A minibinder against a sheet face of an ester cyclase

A tryptophan stands out from the strands of the target, an ester cyclase, in a site where phenylalanine and leucine side chains mingle with histidines and arginines. The binder is a helical protein of 87 residues. All structures and binding effects described here are computed, and none has been measured.

Target sequence: MEPVNLENQYRRYIDYLNERRTDDLHEFVHEELTYNDKPMTRMDYQNYIADDIARIPDLFFDIQHLLICGDSVACRIRFDCTPVNEFRSHSPNGQKISFVEHVFYRFEDGKIRQVWSLLDDQAIAKQLGENKYA

Starting binder: SEEEEAEENKELLRPIFSPLGVSDEEFDALMAAAENKSPEEVKAALYKVLSQHGISEELQEVLVAMFMQVAGELAAARRRRASRSSH

Predicted structure:
């Protein structure tokens, strides 16, 4: 049996998100994990992602850079998307916005155990606050 | 190339350190230190900087591991190029 290839596992995980298979992440996420140091269940995590997709129906996880280091993964993900509900404390303005997430994972036995997400809140605030309705 | 890949990995890490109070100049100095200093010395400098910003020990550990991997790859790629050039 070959060892888990974390790059392939992670890219498959992102494919699931982009295919909206967010209620079926048992292959990729442990039953219990931490997200930004807060305990979550896999169900909590799945629901969190589904809520973001509801706020931004055209959300697409576009991997820009991927780094594997032992059991850890770092990724820069770009989003070019159009919020339809309040997002990061900002009202939608009908415009497509572009921003980046830097996200870090620790895997255990091929599944996500810990997640740290760093979102470019400044870019989001600027684009939702500065985009004028013409 | 190996060096271009290592540079891209460095640029993945840079925007993480900025919000933690590590200027681009300090980040670059830490990366360059890996060419001349022991891994233990570079790790100690990294932990000192990161511990000042209230991030979890587990995230610090991940950041240090990734930083050390990238810094080492970049230093090795530069040594291989320099060795080929200076025959």
């Amino acid at each position: 049996m070959e060892p888990v290839n974390l790059e392939n596992q992670y890219r498959r995980y992102i494919d699931y998100l982009n295919e909206r298979r967010t209620d079926d992440l048992h292959e990729f996420v442990h039953e219990e994990l931490t997200y930004n140091d807060k305990p979550m269940t896999r169900m909590d995590y799945q629901n969190y992602i589904a809520d973001d997709i509801a706020r931004i129906p055209d959300l697409f996880f576009d991997i820009q850079h991927l780094l594997i280091c032992g059991d850890s993964v770092a990724c820069r993900i770009r989003f070019d998307c159009t919020p339809v509900n309040e997002f990061r404390s900002h009202s939608p303005n009908g415009q497509k916005i572009s921003f980046v997430e830097h996200v870090f994972y620790r895997f255990e036995d091929g599944k996500i155990r810990q997640v740290w997400s760093l979102l470019d809140d400044q870019a989001i605030a600027k684009q939702l606050g500065e985009n004028k309705y013409a | 190339s190996e060096e271009e890949e290592a540079e891209e990995n460095k640029e993945l890490l840079r925007p993480i350190f900025s919000p933690l109070g590590v200027s681009d100049e300090e980040f670059d100095a830490l990366m360059a230190a890996a060419e001349n200093k022991s891994p233990e010395e570079v790790k100690a400098a990294l932990y000192k900087v990161l511990s000042q910003h209230g991030i979890s020990e587990e995230l610090q550990e991940v950041l240090v591991a990734m930083f050390m991997q990238v810094a080492g790859e970049l230093a090795a790629a530069r040594r291989r190029r320099a060795s080929r050039s200076s025959h």

At the start, binder helix 1 lies against target H65, L67, A74, R76, H102, F104 and L118. Helix 4 runs from the target's tryptophan, W116, past F104 to the stretch from L67 to C69. Each mutant is made from, and compared with, the best design so far, called the template.

1. The binder bearing N9V and L59Y is predicted to underperform the template. Beforehand, binder N9 in helix 1 rests on target L67, and binder L59 in helix 4 on target W116. The mutant cannot be placed reliably, so its contacts are unknown. Tyrosine may be too bulky beside the tryptophan, but either mutation could be responsible.

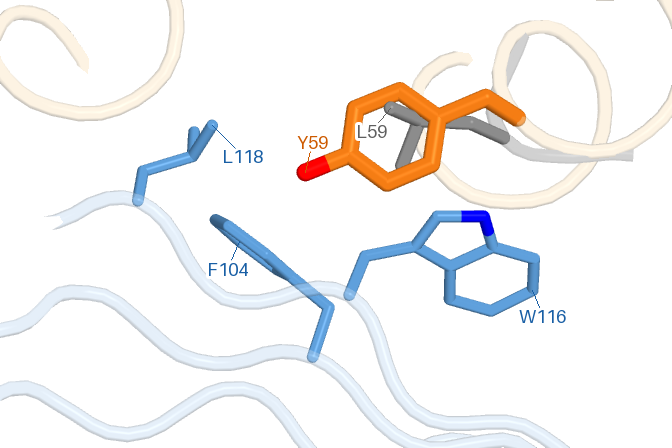
L59Y laid onto the template's pose, with the old side chain gray, the new one orange, and target F104, W116 and L118 blue. Throughout, dashed lines are the polar contacts of just the one model drawn; a bond that most other predictions lack is treated as absent in the text.

2. The Q69Y mutant is expected to engage the target less tightly than the template does. Binder Q69, in helix 4, hydrogen-bonds to the backbone of target I68 and lies against C69. Tyrosine removes the amide that makes this bond and, in this sequence, apparently fails to compensate. No dependable model of the complex emerges.

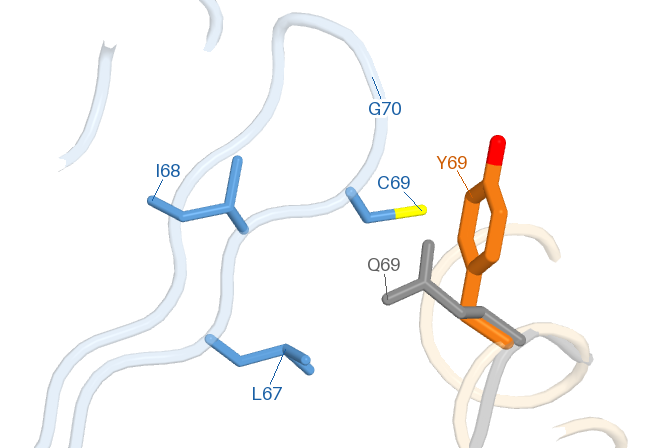
Q69Y superposed on the template's pose, beside target L67, I68, C69 and G70.

3. Modelled engagement of the target by the I16D mutant wanes sharply. Binder I16 projects from helix 1 onto target F104 and L118, and the mutant has no trustworthy pose. The likely cause is desolvation: a carboxylate pressed against these hydrocarbon side chains gives up water without finding a polar partner.

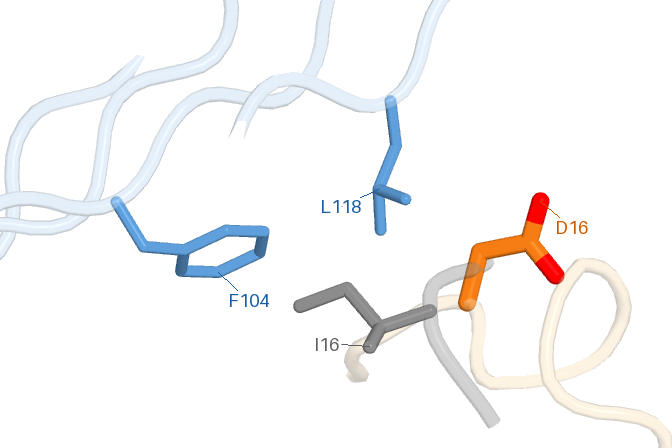
I16D laid onto the template's pose, with target F104 and L118.

4. For E8L, the computed consequence for complex formation is little or no difference, and the template stays. Leucine leans from helix 1 on target H65 much as glutamate does, while binder M66 gains a contact with target F104. The negative charge at position 8 thus seems dispensable here.

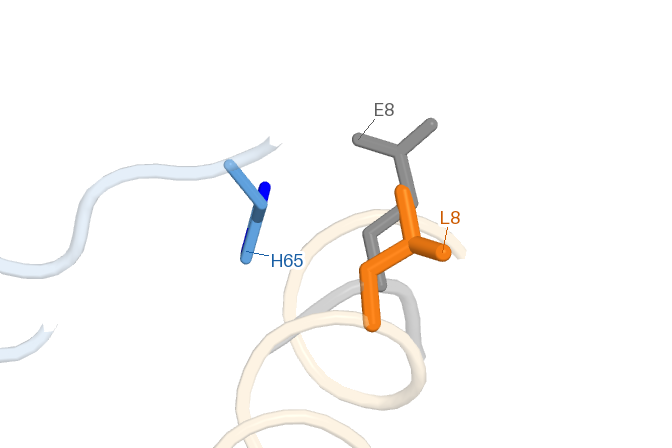
E8L next to target H65.

5. The binder bearing A65P and Q69Y outperforms the template in the prediction, and takes its place. In helix 4, P65 only grazes target C69, as alanine does. Y69 gives up the backbone hydrogen bond and lies against target L67 and C69. Binder V62 gains target R106, while binder S56 loses its hydrogen bond to target D37. Since Q69Y alone is unfavorable, proline makes the difference in this pair, perhaps by adjusting the helix to seat the ring. Proline alone is untested.

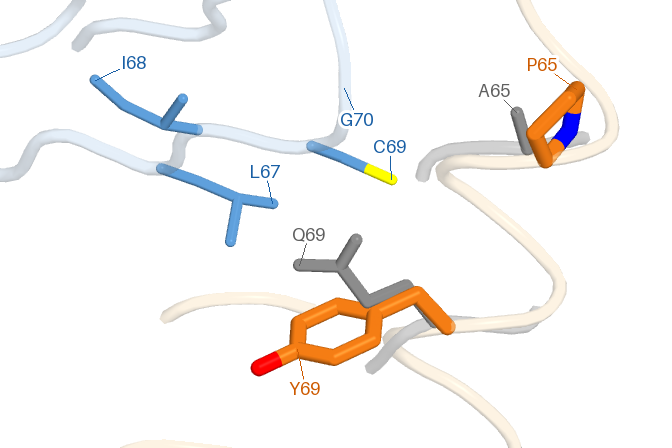
Q69Y and A65P, with target L67, I68, C69 and G70.

6. With L12Q and L63F, the binder is predicted to hold the target far less tightly than the template does. Binder L12 in helix 1 nestles among target H65, A74, C75 and R76, and binder L63 in helix 4 meets target F104. No reliable pose remains. A buried amide, a crowded ring or both could account for the loss.

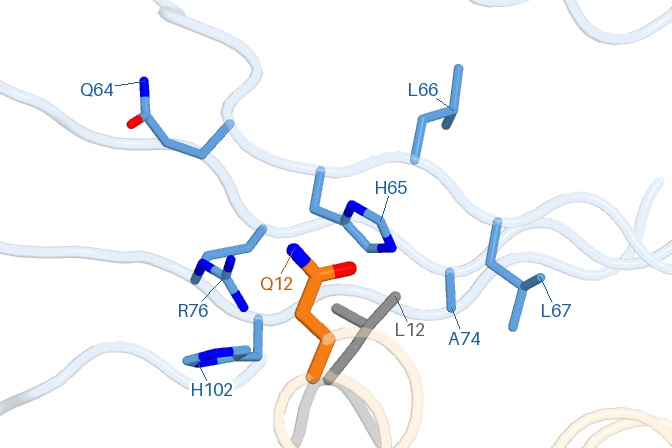
L12Q overlaid on the template's pose, amid target H65, L67, A74, R76 and H102.

7. Computed engagement by the mutant carrying N9A and P15E falls steeply. In helix 1, A9 loses asparagine's hydrogen bond to target H65 and its contact with L67. E15 keeps proline's contact with target H102, adding a hydrogen bond to it and a salt bridge to R76. However, the binder shifts, its L12 leaving target A74 and C75 and its L63 leaving target F104. The new polar pairs apparently do not repay what is lost, although the two mutations cannot be judged separately.

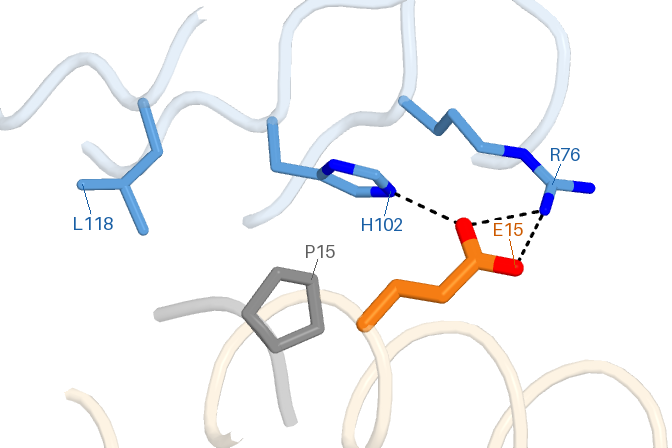
P15E with target R76, H102 and L118.

8. E8F and L63K together bring a large predicted loss in complex formation. In the template, binder E8 touches target H65 and binder L63 touches target F104; the mutant's placement is too uncertain to interpret. Lysine plausibly puts a charge into a nonpolar contact, but the ring at position 8 may also contribute.

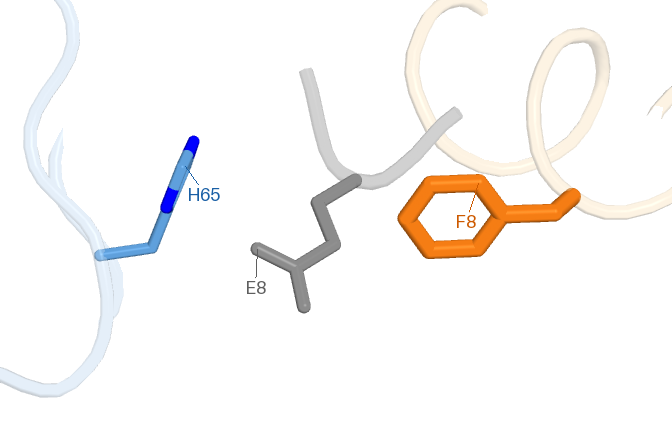
E8F laid onto the template's pose, near target H65.

9. The binder bearing P15A and E58S is predicted to outperform the template, and both mutations are carried forward. A15 preserves the contact with target H102. In helix 4, E58 has no steady partner in the template, and S58 merely brushes target Q114. Binder M66 loses target V73 and A74. These contacts do not explain the gain. Alanine may steady helix 1, or serine may relieve repulsion from target D37, which lies near binder E58 in the starting design.

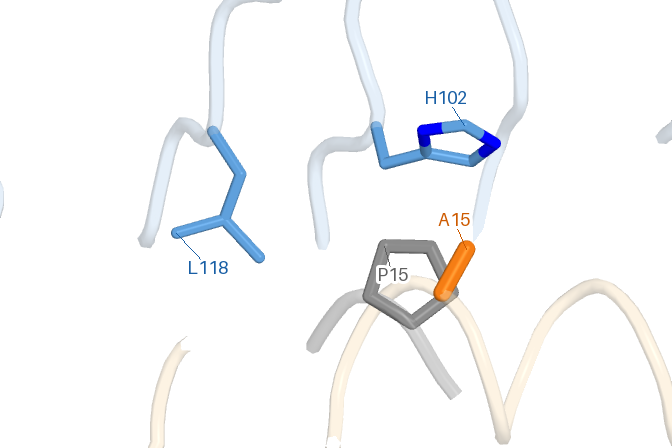
P15A beside target H102 and L118.

10. The E8H mutant is modelled as engaging the target much less tightly than the template does. Histidine only skims target H65, where glutamate rests against it. Binder Y69 and V70 also lose target L67, and binder V62 loses target R106, despite new contacts elsewhere with target L118, D37 and V73. As leucine is tolerated at position 8 in an earlier template, this wider rearrangement seems a likelier cause than the missing charge.

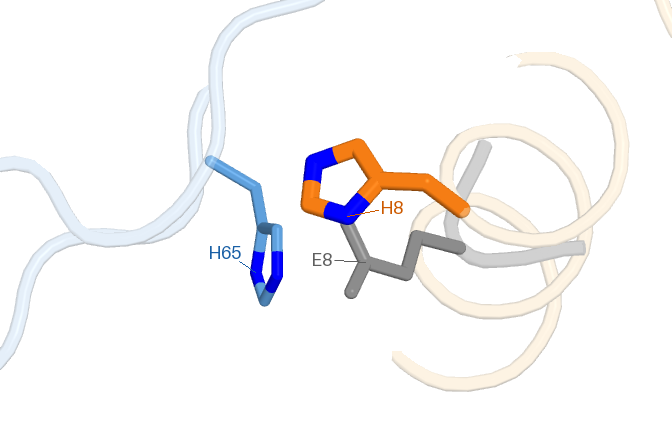
E8H and target H65.

11. Predicted engagement by the E11Q mutant persists essentially unchanged, and the mutation is not retained. Acid and amide alike sit on helix 1 at the fringe of target R76. The glutamate forms no salt bridge there, which probably explains why neutralizing it matters so little.

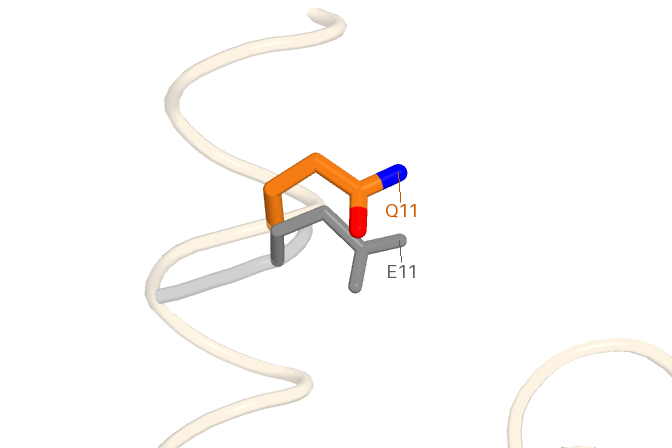
E11Q, with no target residue near enough to be drawn.

12. The computed consequence of V62L for complex formation is a loss. Binder V62, in helix 4, contacts target R106 and W116. Leucine keeps R106 and reaches target F104 but leaves the tryptophan, which appears to be a poor exchange.

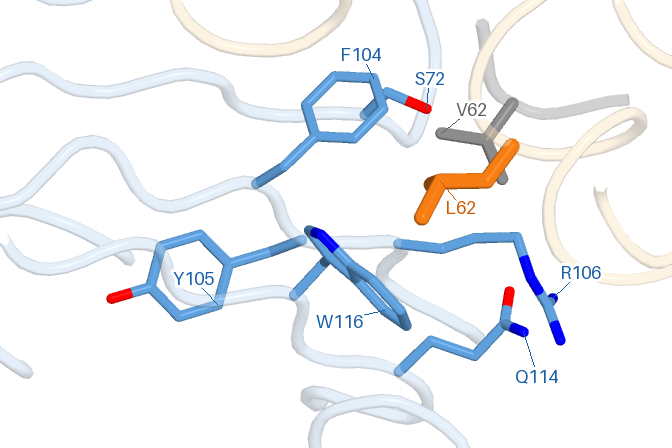
V62L among target S72, F104, R106 and W116.

13. The binder bearing V62F is expected to outperform the template, and becomes the new one. Phenylalanine gives up target R106 but keeps W116 while extending to S72, V73 and F104. Its broad, flat ring seems able to span both target aromatics, as leucine does not. Helix 1 also resettles: binder L12 moves from target A74 to L67, binder I16 takes over target H102 from A15, and binder L20 replaces I16 on target L118.

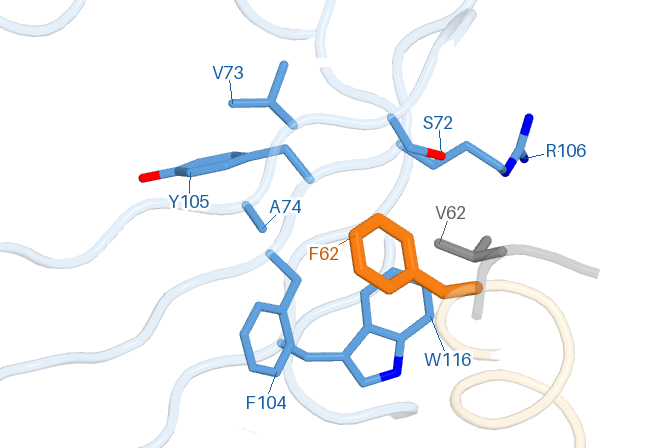
V62F with target S72, V73, F104, R106 and W116.

14. With S58E and F62I, predicted binding is less tight than the template's. Binder S58 by now hydrogen-bonds to target D37 and W116, whereas glutamate bonds to target Q114 instead. Isoleucine retains target F104 and W116 but trades S72 and V73 for R106, and binder N9 and L12 both leave target L67. Losing either the serine's bonds or the ring's reach could explain the decline.

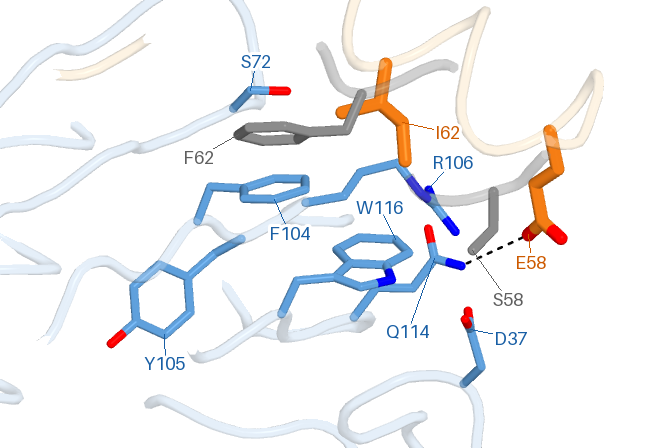
F62I and S58E near target D37, S72, F104, R106, Q114 and W116.

15. Modelled engagement by the mutant carrying L59V and V70L wanes greatly. These positions lie far apart on helix 4, with binder L59 against target F104 and W116 and binder V70 against target L67. The mutant yields no convincing pose. Valine may fall short of the aromatics, or leucine may crowd its partner; preserving hydrophobic character is evidently not enough.

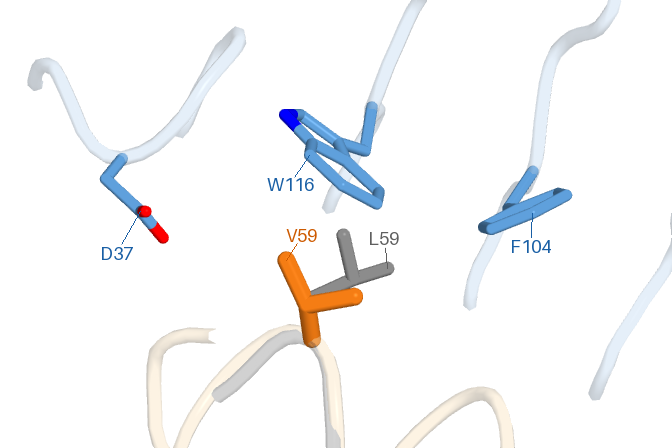
L59V with target D37, F104 and W116.

16. L59R and P65R together produce a predicted loss in complex formation. R59 still lies against target F104 and W116, presumably through its aliphatic stem, while R65 makes only glancing contact with target S72 and R106. Binder M66 loses target S72, although binder L12, A15 and L63 regain earlier partners. A charge beside the aromatic pair may be costly, but this mutant alone cannot establish that.

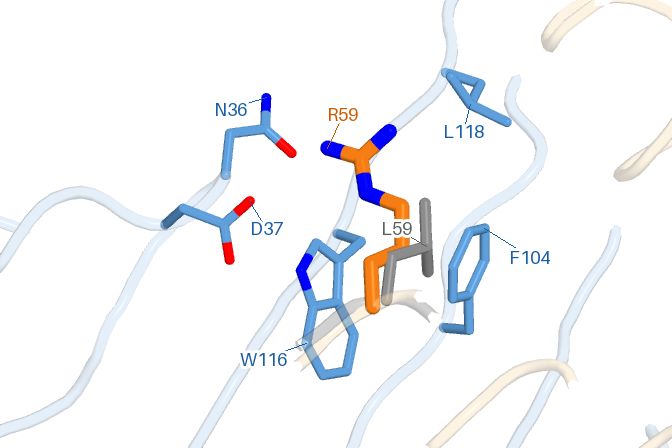
L59R beside target N36, D37, F104, W116 and L118.

17. The binder bearing F62R is computed to underperform the template by a wide margin. Arginine keeps target F104 and W116 but loses S72 and V73, and it brings its positive charge close to target R106. Repulsion probably compounds the loss of the ring. Binder L12 and L20 also part from target L67 and L118, respectively.

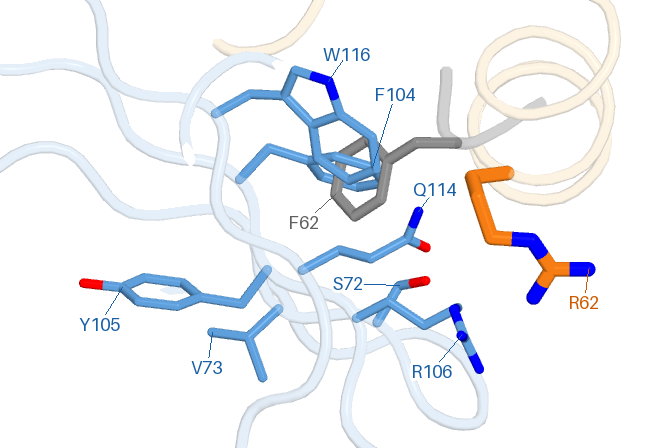
F62R among target S72, V73, F104, R106 and W116.

18. The binder bearing L59R alone is predicted to engage the target far less tightly than the template does. Arginine forms a salt bridge with target D37 and stays on W116, but leaves F104. Binder S56 loses its bond to D37, and binder I16 and L20 lose target H102 and L118. The salt bridge seems a poor substitute for leucine's nonpolar fit. The milder loss in mutant 16 suggests that P65R partly offsets this mutation.

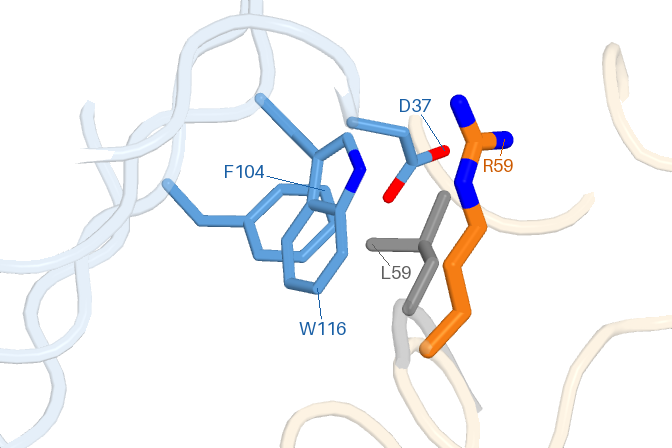
L59R with target D37, F104 and W116.

19. For N9G with L59F, the expected consequence for complex formation is a large loss. Glycine forfeits the hydrogen bond to target H65 and most of the contact with L67, and it may loosen helix 1. F59 meets target F104 and W116 just as leucine does. The visible damage is at binder position 9, but a poorer fit of the larger ring cannot be excluded.

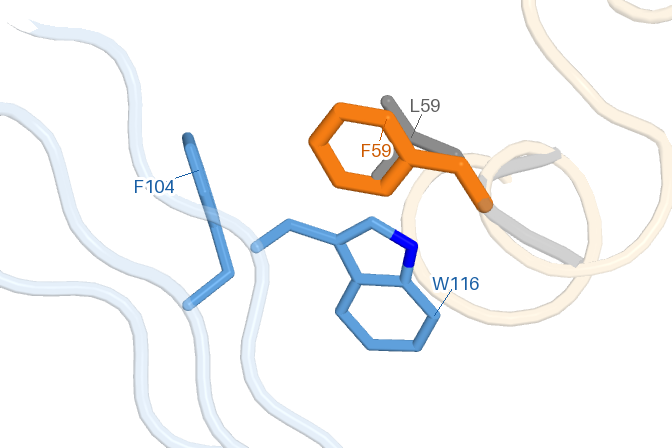
L59F against target F104 and W116.

The best design overall is mutant 13, which carries P15A, E58S, V62F, A65P and Q69Y. Its predicted binding is far better than that of the starting design, and its interface is modelled with confidence.

Final binder: SEEEEAEENKELLRAIFSPLGVSDEEFDALMAAAENKSPEEVKAALYKVLSQHGISESLQEFLVPMFMYVAGELAAARRRRASRSSH

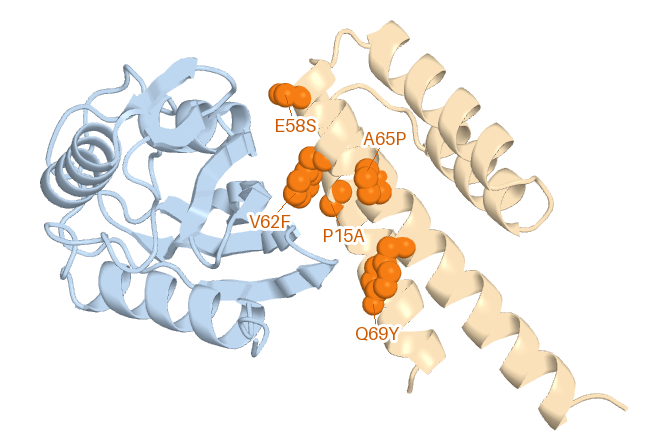
The whole final complex, with the target pale blue, the binder pale orange, and side chains that differ from the start as orange spheres.

The predictions favor a binder that covers the target's F104 and W116 with well-fitted nonpolar side chains: leucine at binder position 59 and phenylalanine at 62. Beside them, binder S56 and S58 offer small, neutral hydrogen-bonding groups to target D37. Farther along helix 4, M66, Y69 and V70 cover the patch around target L67 and C69, with the tyrosine favored only in the company of P65.

On helix 1, the favored arrangement has aliphatic L12, I16 and L20 lying across target L67, H102, F104 and L118, and N9 hydrogen-bonding to target H65. Every replacement of binder N9, L12, L63 or V70 fares poorly, though always alongside a second mutation. Binder position 11 accepts glutamine, and position 8 accepts leucine but not histidine. Above all, the predictions disfavor aspartate at binder position 16 and arginine at 59 or 62, where charge meets the target's hydrophobic surface, and they do not reward a new salt bridge that comes at the expense of existing packing.